# Shaping a minibinder against Aspergillus 4a-hydroxytetrahydrobiopterin dehydratase

The target, 4a-hydroxytetrahydrobiopterin dehydratase from Aspergillus: MASTNAAQWSEGTDHAEADPLLNTLLQQGWQLNDDANAIRKYFRFNTYTKVMDYANCIAIKSKRANHHSELTLKARSVTVLWTTHVPKGLSMKDLRMAEFCEMAAKEMVLAVEGGQEEECGPCGG

The starting 65-residue minibinder: GEEEEDLAEDLRDFPVLFQIMARRLAEIFAAEPADGPEGRRRRARKLRRILKVMMSVLGVDPDDQ

Predicted complex (target, then binder):
């Protein structure tokens, strides 16, 4: 079921600016977490070199923006999560960083098209 | 000072970012040879998009005139 504008925004977020950007990101495969205060996307890559290149690209941007994600790196994937801790919630910084992640995955370090996150069966449960 | 250390750290980041870009450029030239004006326009668009990523990383507003 689509949850397009149910985000738990960080205090001070301009909803008129944020809502269309979030809707675009959701259409691009980003997902809100259960609390709707973070967005997350799984990216698959053909090589570990690309995994590390993508992670470094995000890390350099994060450092310069002074806004850091949770990154989970595996041999062929990077999972990126953005949230804001103070004030707690989803913020414009989160959305702009996710937008950068999309641009990087499409133009700089190519992610695999249609890559689906493998779910560990009952091991997650 | 702190400004000098930030600049030095930024300059250490440039070689990493350039290596990433170089690998991407090699892919574009290998996979999409320029075959006439349409092909050259496709390459140019991809190059502009790569530059947009680079500018975004470096914090440079490409529309700032």
């Amino acid at each position: 079921m689509a949850s397009t504008n149910a985000a738990q925004w960080s205090e001070g977020t301009d909803h008129a600016e944020a809502d269309p950007l979030l809707n675009t990101l959701l259409q691009q495969g980003w997902q809100l977490n259960d609390d709707a205060n973070a967005i997350r996307k799984y990216f698959r890559f053909n090589t570990y070199t690309k995994v590390m290149d993508y992670a470094n690209c995000i890390a350099i941007k994060s450092k310069r923006a002074n806004h850091h994600s949770e990154l989970t790196l595996k041999a062929r994937s990077v999972t990126v999560l953005w949230t804001t801790h103070v004030p707690k919630g989803l913020s414009m910084k989160d959305l702009r960083m996710a937008e950068f992640c999309e641009m990087a995955a499409k133009e700089m370090v190519l992610a695999v098209e249609g890559g689906q996150e493998e779910e560990c069966g009952p091991c997650g449960g | 000072g702190e400004e000098e250390e930030d600049l030095a750290e930024d300059l250490r980041d440039f070689p990493v970012l350039f290596q990433i870009m170089a690998r991407r450029l090699a892919e574009i030239f290998a996979a999409e040879p320029a075959d006439g004006p349409e092909g050259r326009r496709r390459r140019a668009r991809k190059l502009r998009r790569i530059l947009k990523v680079m500018m975004s990383v470096l914090g440079v507003d490409p529309d700032d005139q």

The site was mostly helical, spanning the target's Thr49 to Arg64 and Phe100 to Leu110. Its nonpolar residues Cys57, Ile60, Phe100, Met103 and Met108 were accompanied by charged Lys50, Asp53, Lys61, Lys63, Arg64 and Glu107. The binder laid two helices, helix 1 and helix 2, across this surface.

All structures and binding effects here were computed, and none was measured. Each step changed the binder, starting from the current lead, the best design up to that point.

## The middle of helix 1

Step 1 changed leucine 17 to arginine. Bearing this substitution, the binder was predicted to bind much less strongly. Leu17 had only grazed the target's Ile60, and with arginine no reliable complex emerged. A likely reason is that a long, charged side chain fitted poorly beside that nonpolar surface.

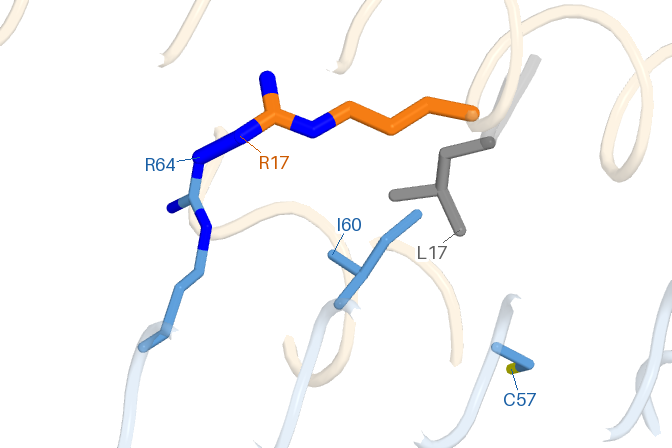
Leucine 17 to arginine near the target's Cys57, Ile60 and Arg64, with the old side chain gray, the new one orange and target residues blue. In every panel, a dashed line is a polar contact in that particular model; a bond that most other predictions lack is treated as absent in the text.

In step 2, isoleucine 20 to tyrosine, compared with the current lead, was predicted to reduce affinity sharply. Ile20 had nestled against the target's Asp53, Cys57 and Met108, linking both stretches of the site. The variant could not be placed with confidence, perhaps because the space was too tight for an aromatic ring.

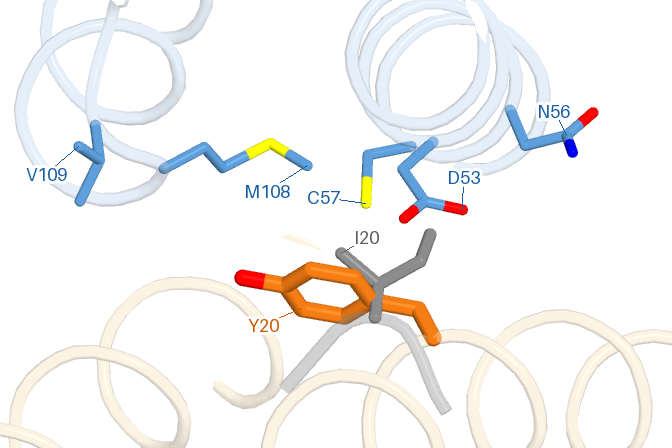
Isoleucine 20 to tyrosine near the target's Asp53, Cys57 and Met108.

Step 3 combined isoleucine 20 to leucine, arginine 23 to tyrosine and lysine 52 to glutamate. Against the target, these made for a far worse predicted binder. Leu20 kept the target's Asp53 and Cys57 but missed Met108. Tyr23 gave up arginine's salt bridge to Asp53 and its packing on Thr49, while Glu52 let go of Met103. Any of these losses could have contributed.

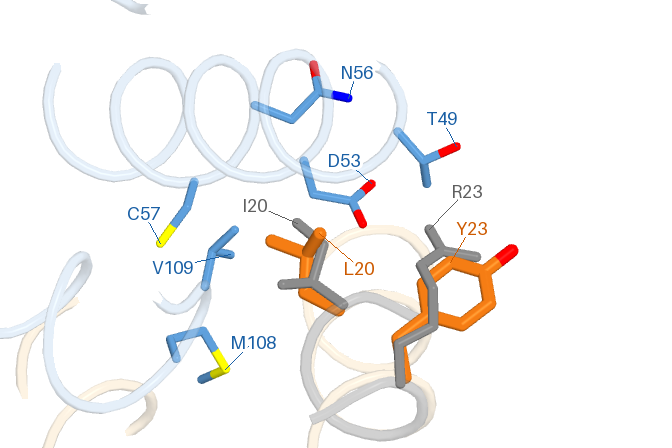
Isoleucine 20 to leucine and arginine 23 to tyrosine near the target's Thr49, Asp53, Cys57 and Met108.

## Helix 2 and the charged rim

Step 4 changed valine 53 to leucine, methionine 54 to tyrosine and leucine 58 to methionine. Following these changes, predicted binding was essentially unaltered, and the lead stayed. Leu53 traded the target's Phe100 for Glu107, Tyr54 added a hydrogen bond to the Met108 backbone, and Met58 leaned on Arg64. However, the binder's Ile20 and Ile50 came off Met108, and its Ser56 came off Phe100. Gains and losses may have cancelled.

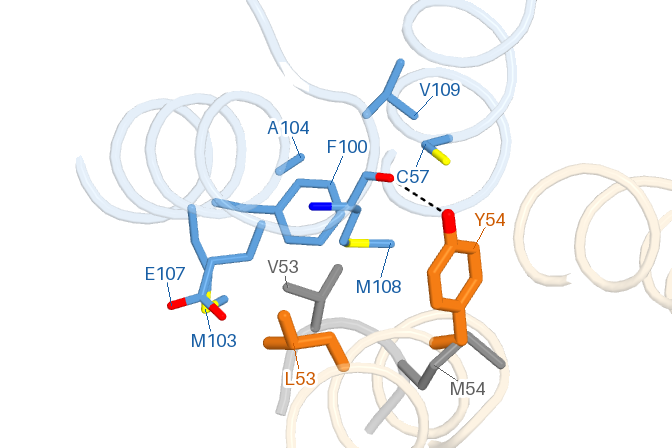
Valine 53 to leucine and methionine 54 to tyrosine near the target's Phe100, Met103, Glu107 and Met108.

Step 5's variant, glutamate 9 to tryptophan, was weighed against the current lead. Its predicted binding was about equivalent, and it was not kept. Glu9 had formed a salt bridge with the target's Lys63, whereas Trp9 rested on Arg64. The binder's Asp10 switched from Arg64 to Lys63, suggesting that neighboring acids could cover for each other here.

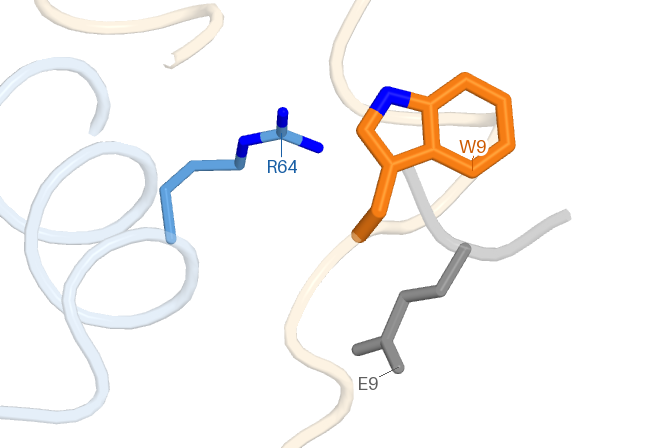
Glutamate 9 to tryptophan near the target's Arg64, with the old binder laid onto the new pose.

Step 6 brought isoleucine 20 to histidine, arginine 24 to phenylalanine, arginine 49 to histidine and serine 56 to alanine. Together they seemed to hurt predicted binding. The binder shifted, and His20 hydrogen-bonded to the target's Asp53 but left Cys57 and Met108. Phe24 found new packing on Lys50, Asp53 and Val112 but lost arginine's hydrogen bond to the Glu107 backbone. His49 bonded to Glu107, while Ala56 lacked serine's side-chain bond to Lys61. The new contacts apparently fell short of replacing the old.

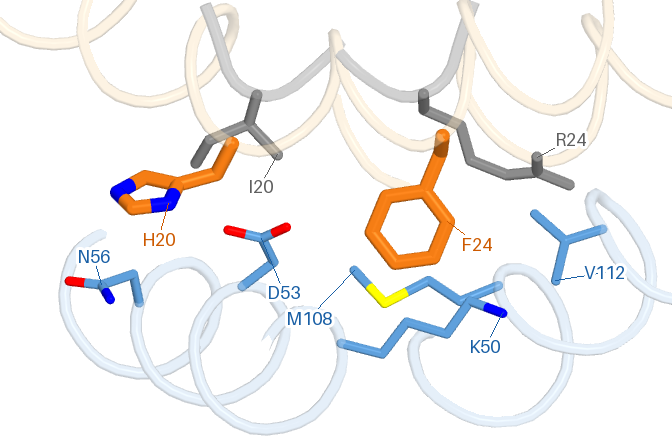
Arginine 24 to phenylalanine and isoleucine 20 to histidine near the target's Lys50, Asp53 and Met108, with the old binder laid onto the new pose.

Step 7 changed arginine 24 to lysine, and the resulting binder was expected to bind less strongly. In helix 1, Arg24 had hydrogen-bonded to the target's Glu107 backbone and lain against Glu107, Met108 and Leu110. Lys24 retained only Met108. Since the charge was the same, arginine's reach and flat, hydrogen-bonding guanidinium group probably mattered.

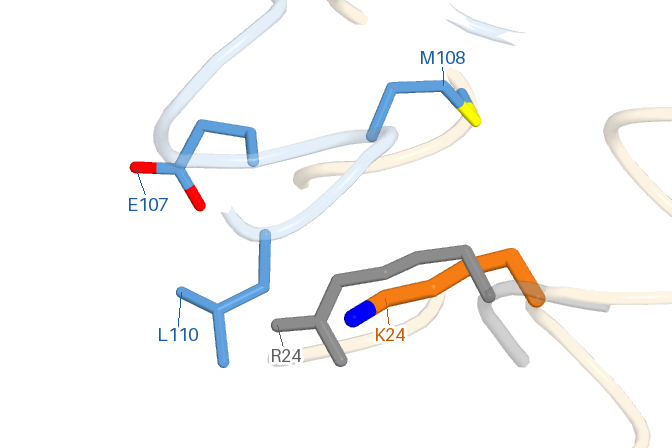
Arginine 24 to lysine near the target's Glu107, Met108 and Leu110.

In step 8, arginine 23 to threonine, valine 53 to isoleucine and serine 56 to tryptophan were together predicted to reduce affinity. Short, neutral Thr23 lost the salt bridge to the target's Asp53, and Ile53 slid from Phe100 toward Glu107. Trp56 spread over Glu99, Phe100 and Met103 but gave up the side-chain bond to Lys61. The extra bulk seemingly did not make up for the lost polar contacts.

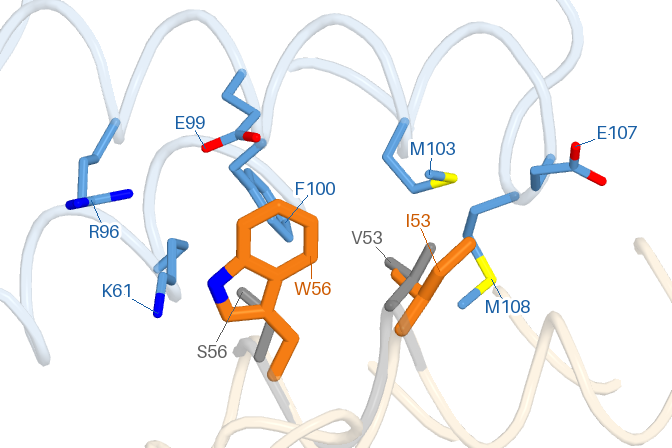
Valine 53 to isoleucine and serine 56 to tryptophan near the target's Lys61, Phe100, Met103 and Glu107.

Step 9 changed glutamate 9 to aspartate, arginine 23 to glutamate, arginine 49 to leucine and serine 56 to leucine. The set made for a worse binder in the prediction. Asp9 still paired with the target's Lys63, and Leu49 still touched Glu107. Leu56 added Met103 but lost serine's hydroxyl bond to Lys61. Glu23 made no lasting contact, and putting an acid opposite the target's Asp53 was one plausible cause.

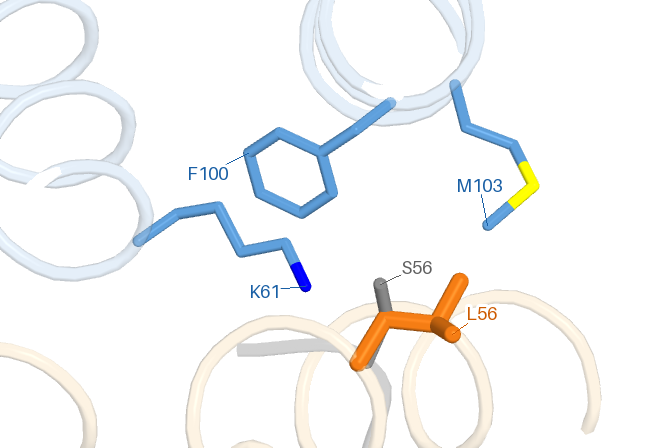
Serine 56 to leucine near the target's Lys61, Phe100 and Met103.

## The surface around the target's Ile60 and Met108

Step 10 changed glutamate 27 to lysine, arginine 49 to leucine, isoleucine 50 to arginine and valine 57 to tyrosine. Afterward, computed binding was greatly reduced. No dependable pose was found, so explanations are tentative. Lys27 reversed the charge that had paired with the target's Lys50, and Arg50 put a charge where isoleucine had met Met108. Tyr57 may have crowded the target's Ile60, Lys61 and Phe100, which valine had touched.

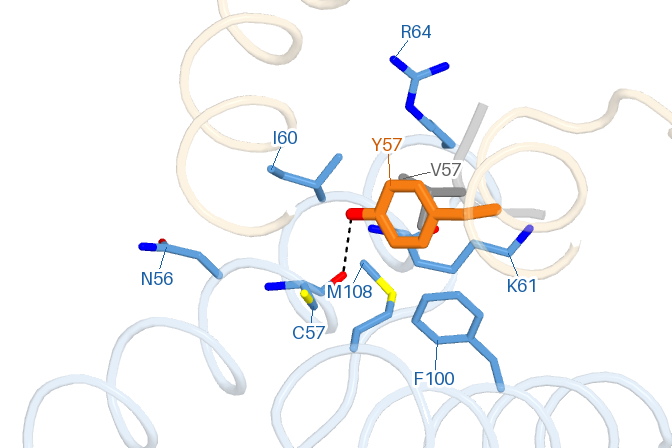
Valine 57 to tyrosine near the target's Ile60, Lys61, Arg64 and Phe100.

Step 11's variant, valine 57 to alanine, was judged a better binder in the prediction and became the current lead. Ala57 kept only the target's Phe100, dropping Ile60, Lys61 and a backbone hydrogen bond to Arg64. The binder's Val53 gained Ala104, while its Met54 left Met108. These contacts do not readily explain the gain, though a smaller side chain may have let helix 2 settle more comfortably.

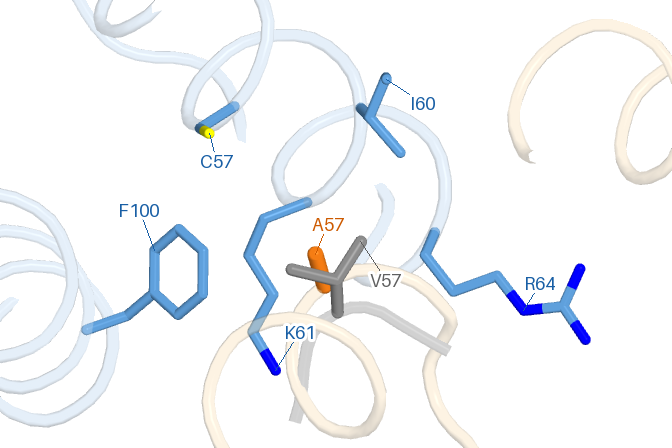
Valine 57 to alanine near the target's Ile60, Lys61, Arg64 and Phe100.

Step 12 combined leucine 17 to methionine, phenylalanine 18 to leucine, leucine 25 to valine and isoleucine 50 to alanine. These seemed to help predicted binding, and all were carried forward. Flexible, nonpolar Met17 reached the target's Cys57 as well as Ile60. Ala50 still touched Met108, and the binder's Met21 now joined it. Positions 18 and 25 had no stable target contact before or after. Closer packing may explain the gain, but no single change can be credited.

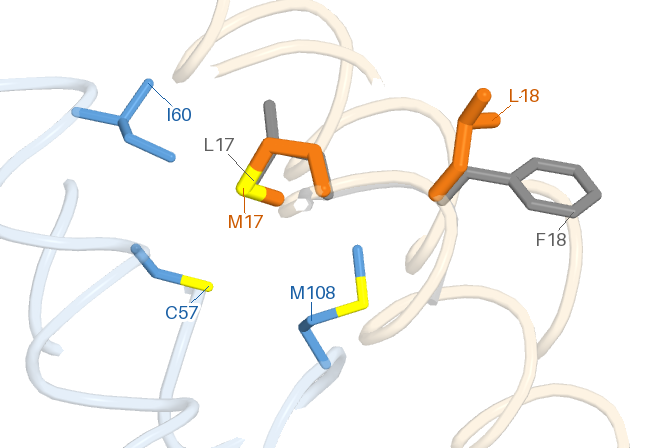
Leucine 17 to methionine and phenylalanine 18 to leucine near the target's Cys57, Ile60 and Met108.

Step 13 changed valine 16 to isoleucine, methionine 17 to leucine and glutamate 27 to proline. Bearing these, the binder was predicted to bind less strongly. Ile16 matched valine's contacts with the target's Asn56 and Ile60, but Leu17 lost Cys57, and the binder's Ala50 came off Met108. Pro27 removed the salt bridge to the target's Lys50 and may have distorted helix 1, so the result did not isolate methionine's value.

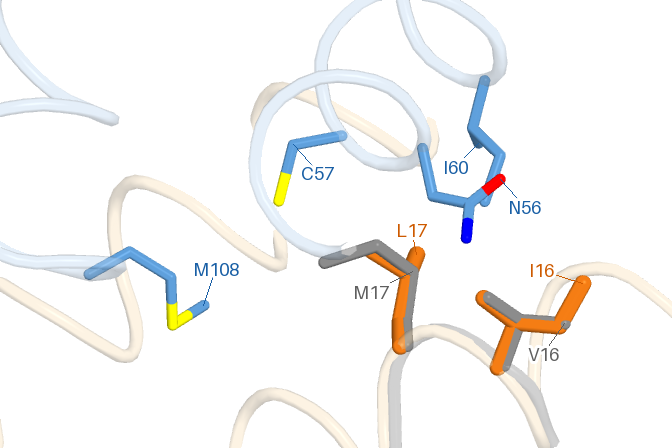
Methionine 17 to leucine and valine 16 to isoleucine near the target's Asn56, Cys57 and Ile60.

## Along the length of helix 1

In step 14, aspartate 10 to isoleucine, alanine 31 to glutamate and arginine 45 to leucine were together predicted to enhance affinity, giving a new lead. The binder's Asp10 and Asp13 both lost salt bridges to the target's Arg64, and its Asp6 took over. Ile10 and helix 2's Leu45 made no lasting target contact, and Glu31 only brushed Leu110. The contacts left this gain largely unexplained.

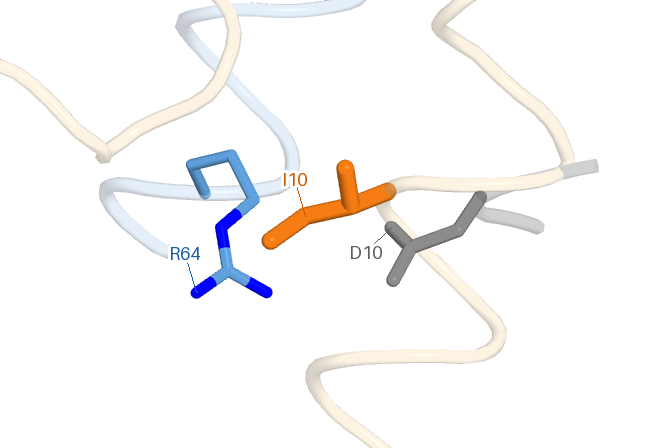
Aspartate 10 to isoleucine near the target's Arg64.

Step 15 changed aspartate 13 to glutamate, isoleucine 20 to valine, arginine 23 to glutamate and lysine 52 to glutamate. These made for a worse predicted binder. Glu13 paired with the target's Arg64 instead of Lys63, and the binder's Asp6 lost its bridge. Shorter Val20 missed the target's Cys57, Glu23 lost Thr49 and Asp53, and Glu52 stayed clear of the target. Thinner packing and poorer charge matching may both have contributed.

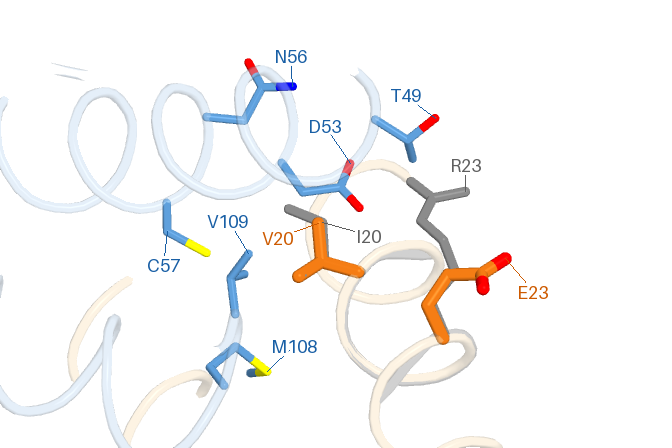
Isoleucine 20 to valine and arginine 23 to glutamate near the target's Thr49, Asp53, Cys57 and Met108.

Step 16 changed isoleucine 20 to methionine, arginine 24 to alanine and valine 53 to isoleucine. Following these changes, modelled binding was greatly reduced. Met20 exchanged the target's Met108 for Asn56, and Ala24 lost Leu110 and the Glu107 backbone bond. Ile53 kept valine's contacts, so suspicion fell mainly on positions 20 and 24.

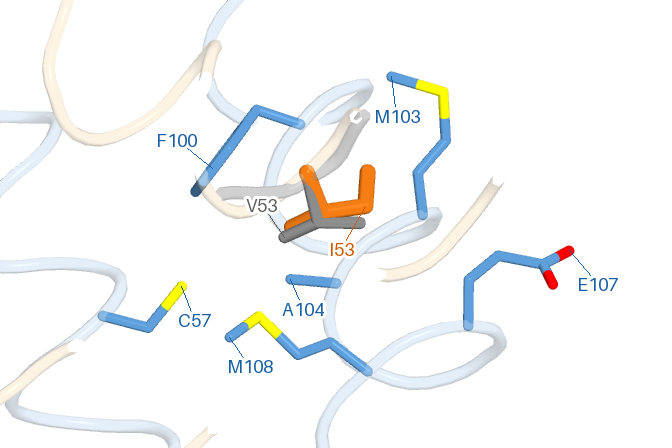
Valine 53 to isoleucine near the target's Phe100, Met103, Ala104 and Met108.

## The resulting interface

The best design came from step 14 and carried the changes of steps 11, 12 and 14. It was predicted to bind far better than the start, with a confidently modelled interface.

Its sequence: GEEEEDLAEILRDFPVMLQIMARRVAEIFAEEPADGPEGRRRRALKLRRALKVMMSALGVDPDDQ

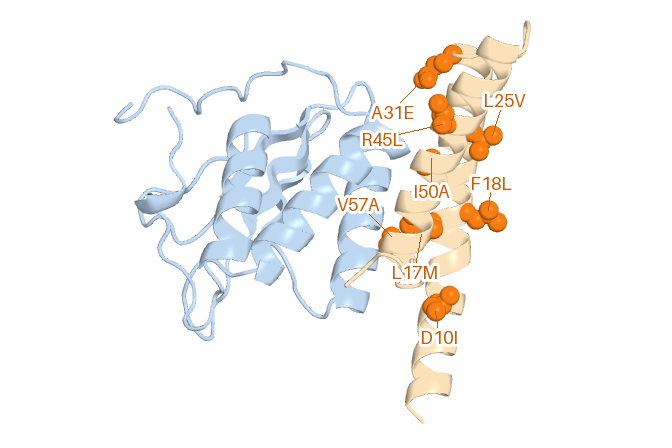
The whole final complex, with the target pale blue, the binder pale orange and side chains that differ from the start as orange spheres.

## What this target wants from a binder

The predictions favored moderately sized nonpolar side chains on helix 1: the binder's Val16, Met17, Ile20 and Met21, over the target's Cys57, Ile60 and Met108. Every design that replaced Ile20 fared worse, although only tyrosine was tried alone.

On helix 2 they favored small residues: the binder's Ala50, Val53, Ser56 and Ala57, facing the target's Phe100, Met103, Ala104 and Met108, with serine also bonding to Lys61. Only alanine at 57 showed its benefit in isolation, and designs with larger residues at these positions never improved.

Around that core, they favored the binder's Arg24 against the target's Glu107 backbone, where even lysine fell short. The best design also paired the binder's Arg23 with the target's Asp53 and its Glu27 with Lys50, though those positions were only changed in groups. Binder acids Asp6, Asp13 and Asp64 met the target's Arg64, Lys63 and Lys61 respectively, and the pairings with Arg64 and Lys63 appeared flexible.

The clearest things to avoid, by these predictions, were arginine at binder position 17, tyrosine at 20 and losing arginine at 24. Charge reversals at 23 or 27 and bulk at 56 or 57 were also suspect, on less direct evidence.